The binder covers a largely hydrophobic surface on a GIY-YIG nuclease family protein from Bacteroidota: a strand rich in valine and aromatic residues, flanked by helices and the amino terminus.

Target: MKQEFVVYILYSVKNKKTYVGITNNLIERFKSHNERGHGWTQKYRPWIVVWVEFFQDKEKARKKERYFKSGSGHYAKIKIIHDFLQTSGSYSSDS

Starting binder, a nanobody: EVQLVESGGGVVQPGGSLRLSCVASRIGYILEVVAWYRQTPGNQRDWLATILIAGTTNYADSVKGRFTVSRDNAKNTVYLQMNSLRPEDTALYYCRDVLSGYWGQGTLVTVSS

Folding the sequences together gives this model.
């Protein structure tokens, strides 16, 4: 399989927390966040995926990750989460 | 085992349009994050677009403005609307369930006069 780099955003509806990450194996990384891992994200489970963007070039992926972590990218993340919450009543935004 | 099933491929003239569909083979299987890819002979699969269950989308630069991904959650179906088709869009088109890693078998799109 061709090398892929993934920029993703997770949201914890219960805890109102956001996580921005980059990986080349989103399936394993998502399981680590929600099931098996022992890092910071463990305490805010469950996590849902609200953004997935693929890149063939690692530097382009890192640039996008830095954008989402920057002040100007903060607004973009808020809009992504807001749009998710407005359209996804089935994800129990009232938890 | 779950399979994704693409449909809607065919032959179309340059400038034409097609809409592809992607469904899961198992009733009740929820497609949360779906990505569309295409593959030409001798090349690896290229990512085109992603849609999440809430309808959030993003696109590769090569297809922005011409392709639109959408979903109908009541039908558990994801669509790829392809407009202003060009001969270089000729490819086998795949959908992928991103969080499970399952792929479809592909649907062929041919753009030629």
């Amino acid at each position: 399989m061709k090398q892929e780099f993934v920029v993703y955003i997770l949201y914890s509806v219960k805890n109102k927390k956001t996580y921005v990450g980059i990986t080349n194996n989103l399936i394993e990384r998502f399981k680590s966040h929600n099931e098996r891992g022992h890092g910071w994200t463990q305490k805010y489970r469950p996590w849902i995926v609200v953004w997935v963007e693929f890149f063939q070039d690692k530097e382009k992926a890192r640039k996008k990750e830095r954008y989402f972590k920057s002040g100007s990218g903060h607004y973009a993340k808020i809009k992504i989460i807001h749009d998710f919450l407005q359209t996804s009543g089935s994800y129990s935004s009232d938890s | 085992e779950v399979q994704l099933v693409e449909s809607g491929g065919g032959v179309v003239q340059p400038g034409g349009s097609l809409r592809l569909s992607c469904v899961a083979s198992r009733i009740g299987y929820i497609l949360e994050v779906v990505a569309w890819y295409r593959q030409t002979p001798g090349n690896q699969r290229d990512w085109l677009a992603t849609i999440l269950i809430a309808g959030t989308t993003n696109y590769a630069d090569s297809v922005k403005g011409r392709f639109t991904v959408s979903r109908d959650n009541a039908k558990n179906t994801v669509y790829l609307q392809m407009n202003s088709l060009r001969p270089e869009d000729t490819a086998l088109y795949y959908c992928r369930d991103v969080l499970s890693g399952y792929w479809g078998q592909g649907t062929l799109v041919t753009v030629s006069s």

All structures and changes in binding reported here are predictions, not measurements. Each mutant is made from, and compared with, the best design so far, called the template. Mutations are always in the binder, which is numbered sequentially.

## Positions 53 and 99

Leucine in place of Ile53, with glutamate in place of Leu99, is a large predicted loss for binding. In the template, CDR2's Ile53 touches the target's Tyr91, and CDR3's Leu99 rests on its Leu26, Phe30 and Val49. The mutant has no reliable pose. Burying a carboxylate in that oily patch is a plausible cause.

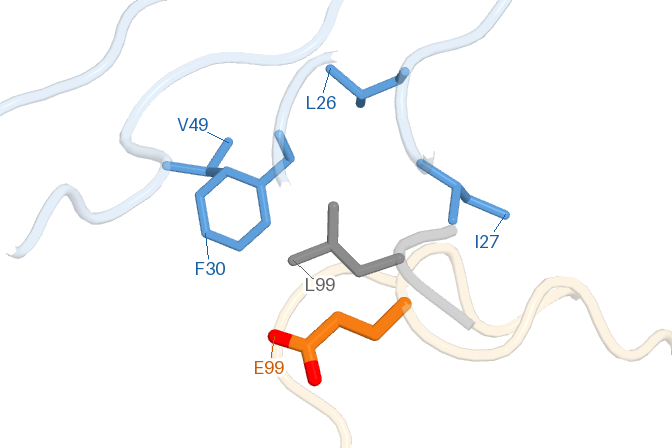
Glutamate at 99 by the target's Leu26, Ile27, Phe30 and Val49, overlaid on the template's pose, with the old side chain gray, the new orange and target residues blue. Only one of the repeated predictions is pictured each time, with dashes for its possible hydrogen bonds; the description keeps to bonds found in a majority of the models.

## Positions 58 and 99

Isoleucine in place of Asn58, with phenylalanine in place of Leu99, is computed to be very unfavorable for binding. CDR2 gives up an amide that hydrogen-bonds to the backbone of the target's Val52, while CDR3 gains a rigid ring. No convincing complex emerges, and either mutation could be responsible.

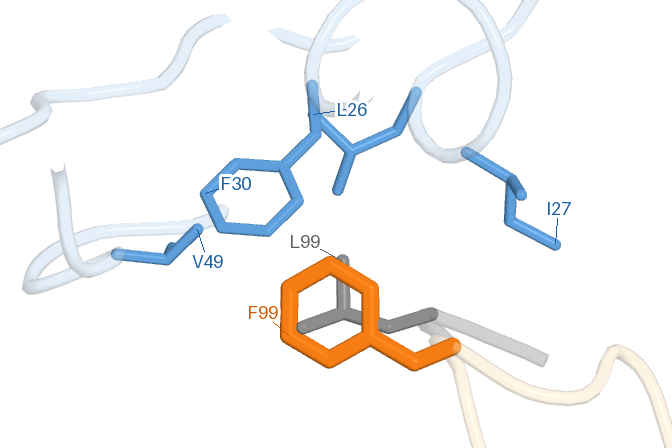
Phenylalanine at 99 with the target's Leu26, Ile27, Phe30 and Val49.

## Position 58

The mutant with only isoleucine in place of Asn58, modelled with the target, is seemingly no different as a binder. The hydrogen bond goes, but isoleucine lies along the target's Trp51, Val52 and Glu53, perhaps compensating. Suspicion for the previous result shifts to Phe99.

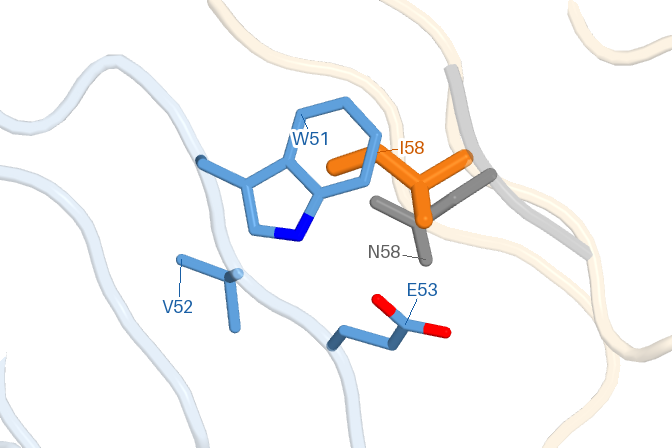
Isoleucine at 58 with the target's Trp51, Val52 and Glu53.

## Positions 35 and 101

Benchmarked against the template, aspartate in place of Ala35 with asparagine in place of Gly101 ranks far lower for predicted binding. The original residues only graze the target's Phe54 and Ile27, respectively. The mutant's placement is uncertain; a charge beside the aromatic ring may be costly.

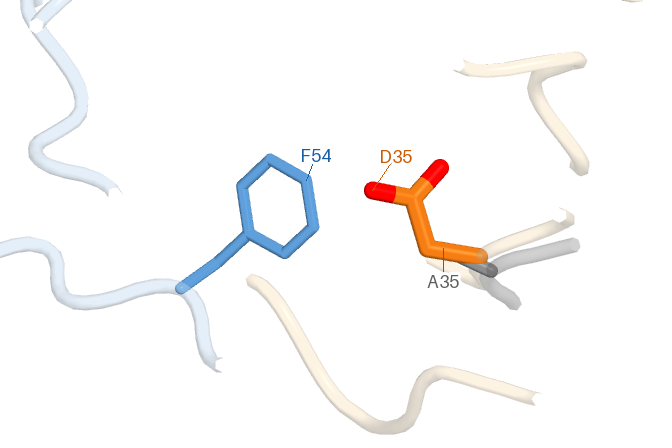
Aspartate at 35 with the target's Phe54.

## Positions 50 and 53

Proline in place of Thr50, with arginine in place of Ile53, probably improves binding greatly, as modelled. Threonine touched the target's Val52; proline's nonpolar ring reaches Phe54 too. Arginine leaves the target's Tyr91 and only brushes Thr87 and Ser88. Elsewhere, the binder's Ala35 closes on Phe54, and its Arg45 forms a backbone hydrogen bond with the target's Lys2. A snugger fit is a likely explanation, though neither mutation is tested alone. This mutant becomes the template.

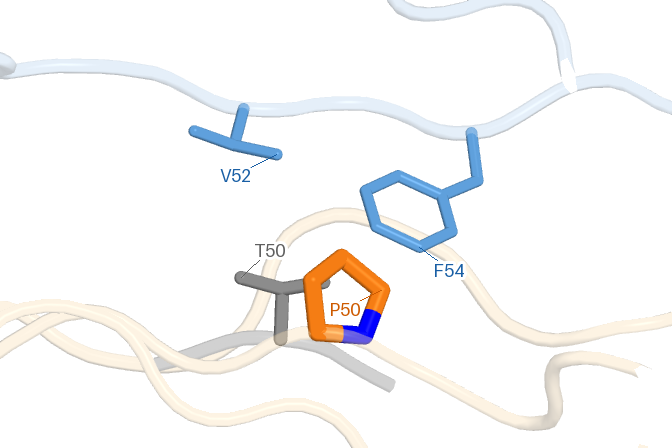
Proline at 50 with the target's Val52 and Phe54.

## Position 99

Phenylalanine in place of Leu99, now alone, is a large predicted loss for binding. The ring keeps the target's Phe30 and Val49 but loses Leu26, which the binder's Val98 picks up. Hydrophobicity is apparently not enough: the patch seems to suit leucine's shape.

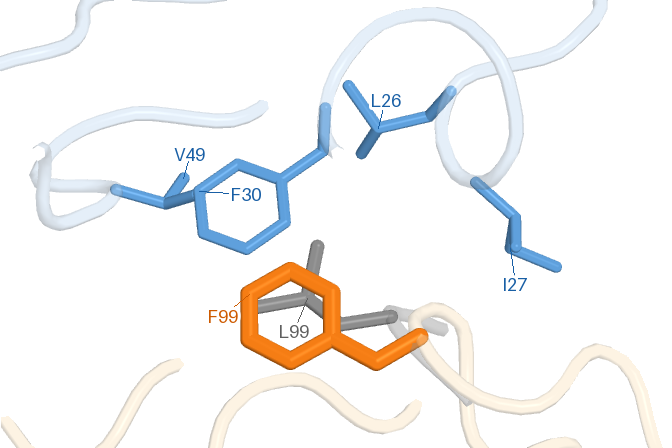
Phenylalanine at 99 beside the target's Leu26, Ile27, Phe30 and Val49.

## Positions 54 and 58

Leucine in place of Ala54, with lysine in place of Asn58, is expected to be strongly unfavorable for binding. Leucine adds the target's Asp83 to alanine's contacts with Phe84 and Thr87. Lysine keeps the hydrogen bond that Asn58 now makes to the target's Phe54 backbone, but trades Glu53 for Phe55. The binder's framework loses its hydrogen bond and salt bridge to the target's Lys2, suggesting that added bulk in CDR2 unsettles the far edge.

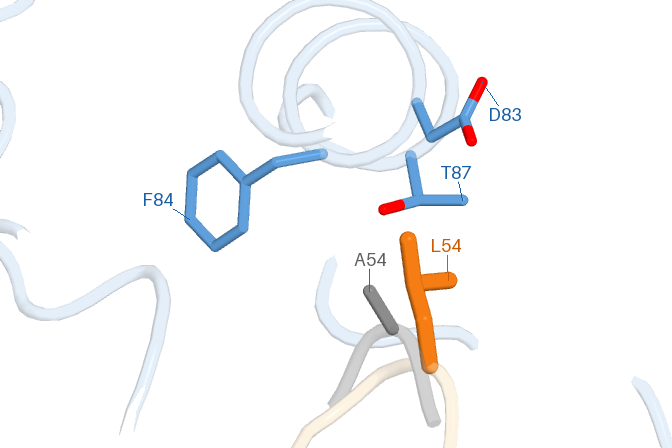
Leucine at 54 with the target's Asp83, Phe84 and Thr87.

## Positions 50 and 99

With isoleucine in place of Pro50 and lysine in place of Leu99, the modelled mutant is seemingly a much weaker binder. Both original residues covered hydrophobic target side chains, and no dependable pose survives their replacement. Lysine would bring a charge to the patch around the target's Phe30, although losing proline may also matter.

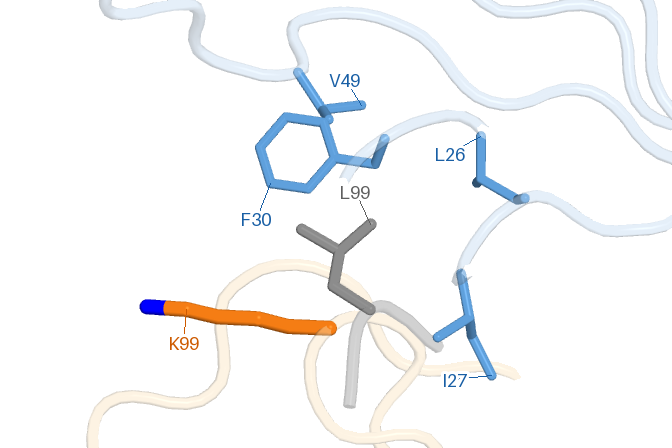
Lysine at 99, overlaid on the template's pose, with the target's Leu26, Ile27, Phe30 and Val49.

## Positions 99 and 101

Glycine in place of Leu99, with proline in place of Gly101, ranks far below the template in computed binding. Lacking a side chain, Gly99 merely skims the target near Leu26 and gives up Phe30 and Val49. Pro101 makes no lasting contact. The vacated patch probably contributes, and proline may also constrain the loop.

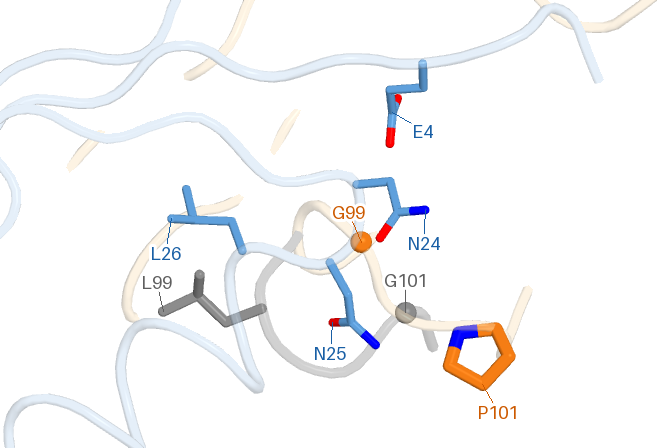
Glycine at 99 and proline at 101 with the target's Glu4, Asn24, Asn25 and Leu26, the template overlaid on the new pose.

## Positions 52 and 57

Tyrosine in place of Leu52, with isoleucine in place of Thr57, is predicted to impair binding severely. Tyrosine gains a hydrogen bond to the target's Val50 backbone but loses leucine's contacts with the target's Val49 and Val52. Isoleucine drops threonine's hydrogen bond to that Val52 backbone. The new bond apparently cannot repay these losses along the strand.

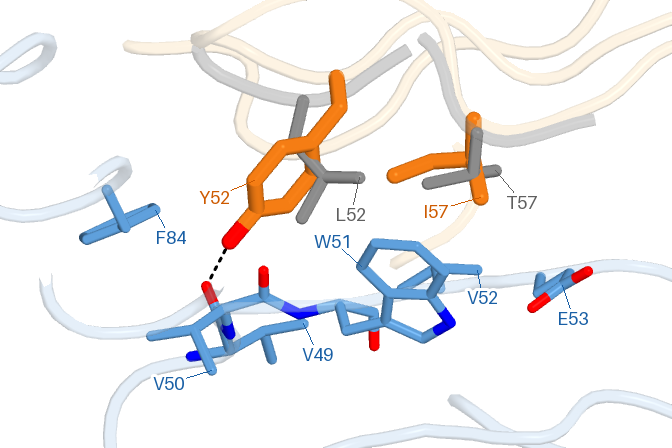
Tyrosine at 52 and isoleucine at 57 with the target's Val49 to Glu53 and Phe84.

## Positions 33 and 35

Glutamine in place of Val33, with serine in place of Ala35, is a heavy loss for modelled binding. These CDR1 residues lay against the target's Val49, Val52 and Phe54. The mutant finds no trustworthy pose, perhaps because its polar groups would shed water without finding partners.

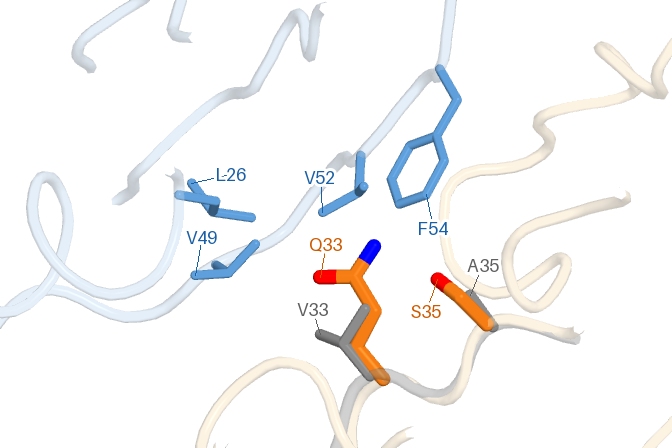
Glutamine at 33 and serine at 35, overlaid on the template's pose, with the target's Leu26, Val49, Val52 and Phe54.

## Position 32

Aspartate in place of Glu32 is favorable for predicted binding. This CDR1 side chain shortens and keeps its charge. Neither version touches the target steadily, so the contacts do not explain the gain. The mutation joins the template.

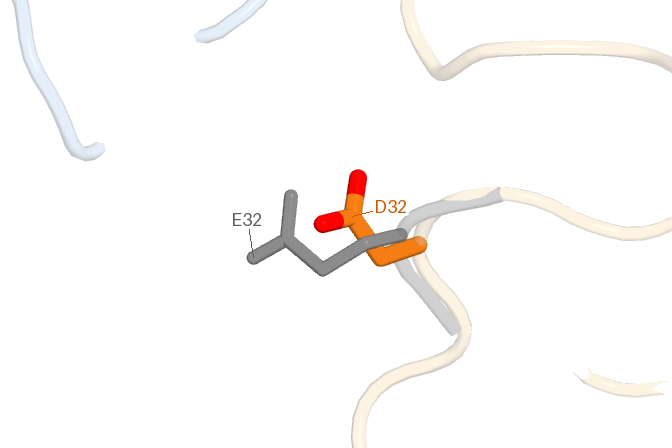
Aspartate at 32, with no target residue near enough to draw.

## Positions 96 and 99

Modelled in complex, the mutant with glycine in place of Arg96 and isoleucine in place of Leu99 is seemingly a far weaker binder. Glycine abandons the target's Met1, and isoleucine, like phenylalanine, misses Leu26. The binder shifts, and its Arg45 and Trp47 engage the target's Glu4 while Tyr37 loses its hydrogen bond there. Either mutation may drive the rearrangement.

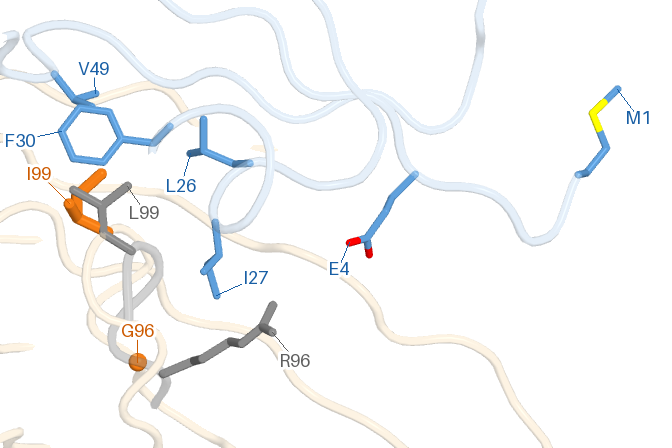
Glycine at 96 and isoleucine at 99 with the target's Met1, Glu4, Leu26, Ile27, Phe30 and Val49.

## Positions 57 and 58

Against the template, valine in place of Thr57 with aspartate in place of Asn58 ranks much lower for computed binding. Both original residues hydrogen-bonded to the target strand's backbone, and the mutant cannot be placed with confidence. Valine lacks the hydroxyl, while aspartate may be repelled by the target's Glu53.

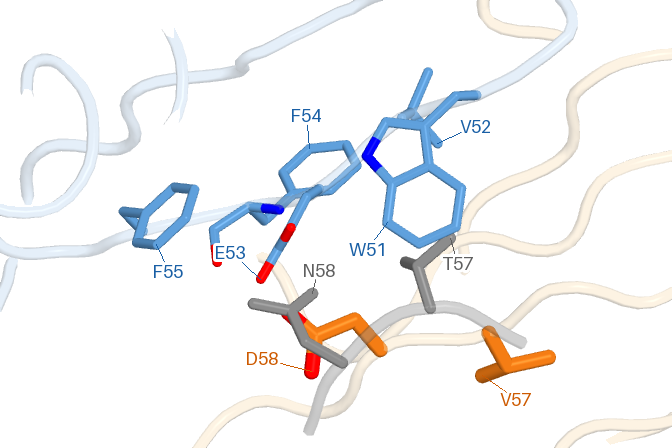
Valine at 57 and aspartate at 58 with the target's Trp51 to Phe55.

## Positions 35 and 98

Valine in place of Ala35, with threonine in place of Val98, probably impairs binding in the model. Val35 still touches the target's Phe54, but Thr98 leaves that ring for Leu26. Poorer nonpolar cover of Phe54, or crowding at 35, could account for it.

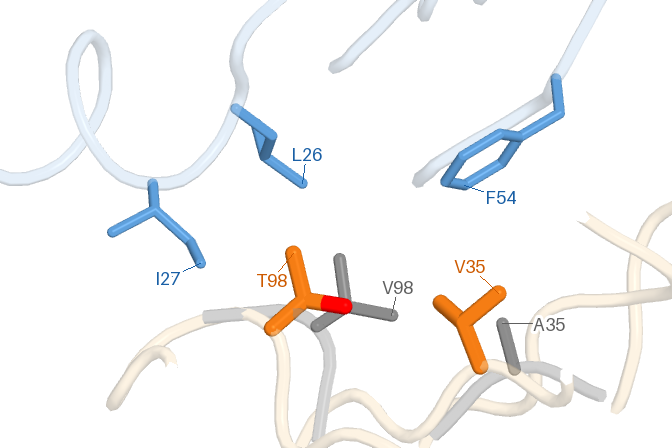
Valine at 35 and threonine at 98 with the target's Leu26, Ile27 and Phe54.

## Positions 52 and 100

Valine in place of Leu52, with lysine in place of Ser100, is a predicted gain for binding. The smaller side chain releases the target's Val49 but holds its Val50, Trp51 and Val52. Lysine, like serine, only grazes the target's Ile27. The binder's Arg53 now meets the target's Phe84, and its Arg96 forms a salt bridge with Glu4. The binder may seat better, though the credit cannot be divided. Both mutations are kept.

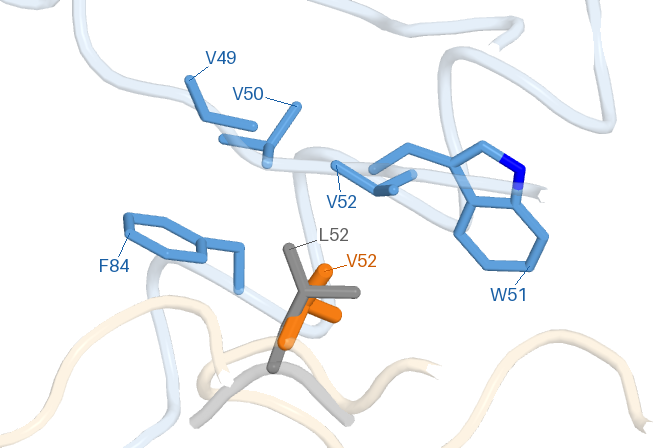
Valine at 52 with the target's Val49 to Val52 and Phe84.

## What the target asks of a binder

That mutant is the best overall, carrying Asp32, Pro50, Val52, Arg53 and Lys100, and is predicted to bind far better than the starting nanobody.

Final design: EVQLVESGGGVVQPGGSLRLSCVASRIGYILDVVAWYRQTPGNQRDWLAPIVRAGTTNYADSVKGRFTVSRDNAKNTVYLQMNSLRPEDTALYYCRDVLKGYWGQGTLVTVSS

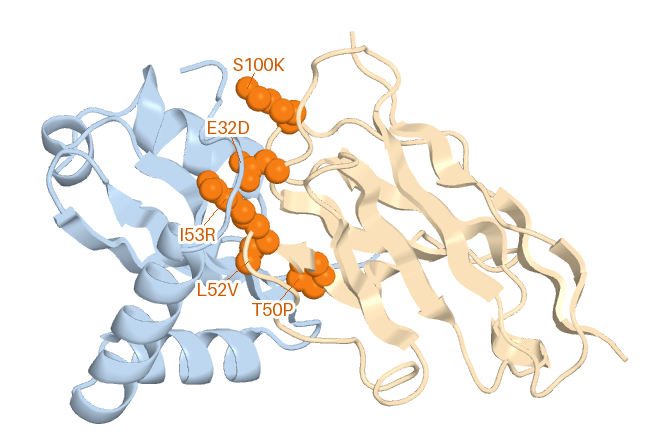
The final complex, target pale blue and binder pale orange, with side chains that differ from the start as orange spheres.

The predictions favor compact, nonpolar binder residues over the target's strand from Val49 to Phe54: Val33, Ala35, Pro50, Val52 and Val98. They favor leucine at 99, spanning the target's Leu26, Phe30 and Val49; every mutant that replaces it fares much worse, though only phenylalanine is tested alone.

Polar residues suit the margins. The binder's Thr57 and Asn58 hydrogen-bond to the strand's backbone, although isoleucine at 58 is tolerated in the starting design. Its Tyr37, Arg45, Asp46 and Arg96 hold the target's Lys2 and Glu4 through hydrogen bonds and salt bridges. Mostly on the evidence of paired mutations, the predictions argue against charged or polar groups on the hydrophobic center, extra bulk at 52 or 54, and changes that loosen the hold on the target's amino terminus.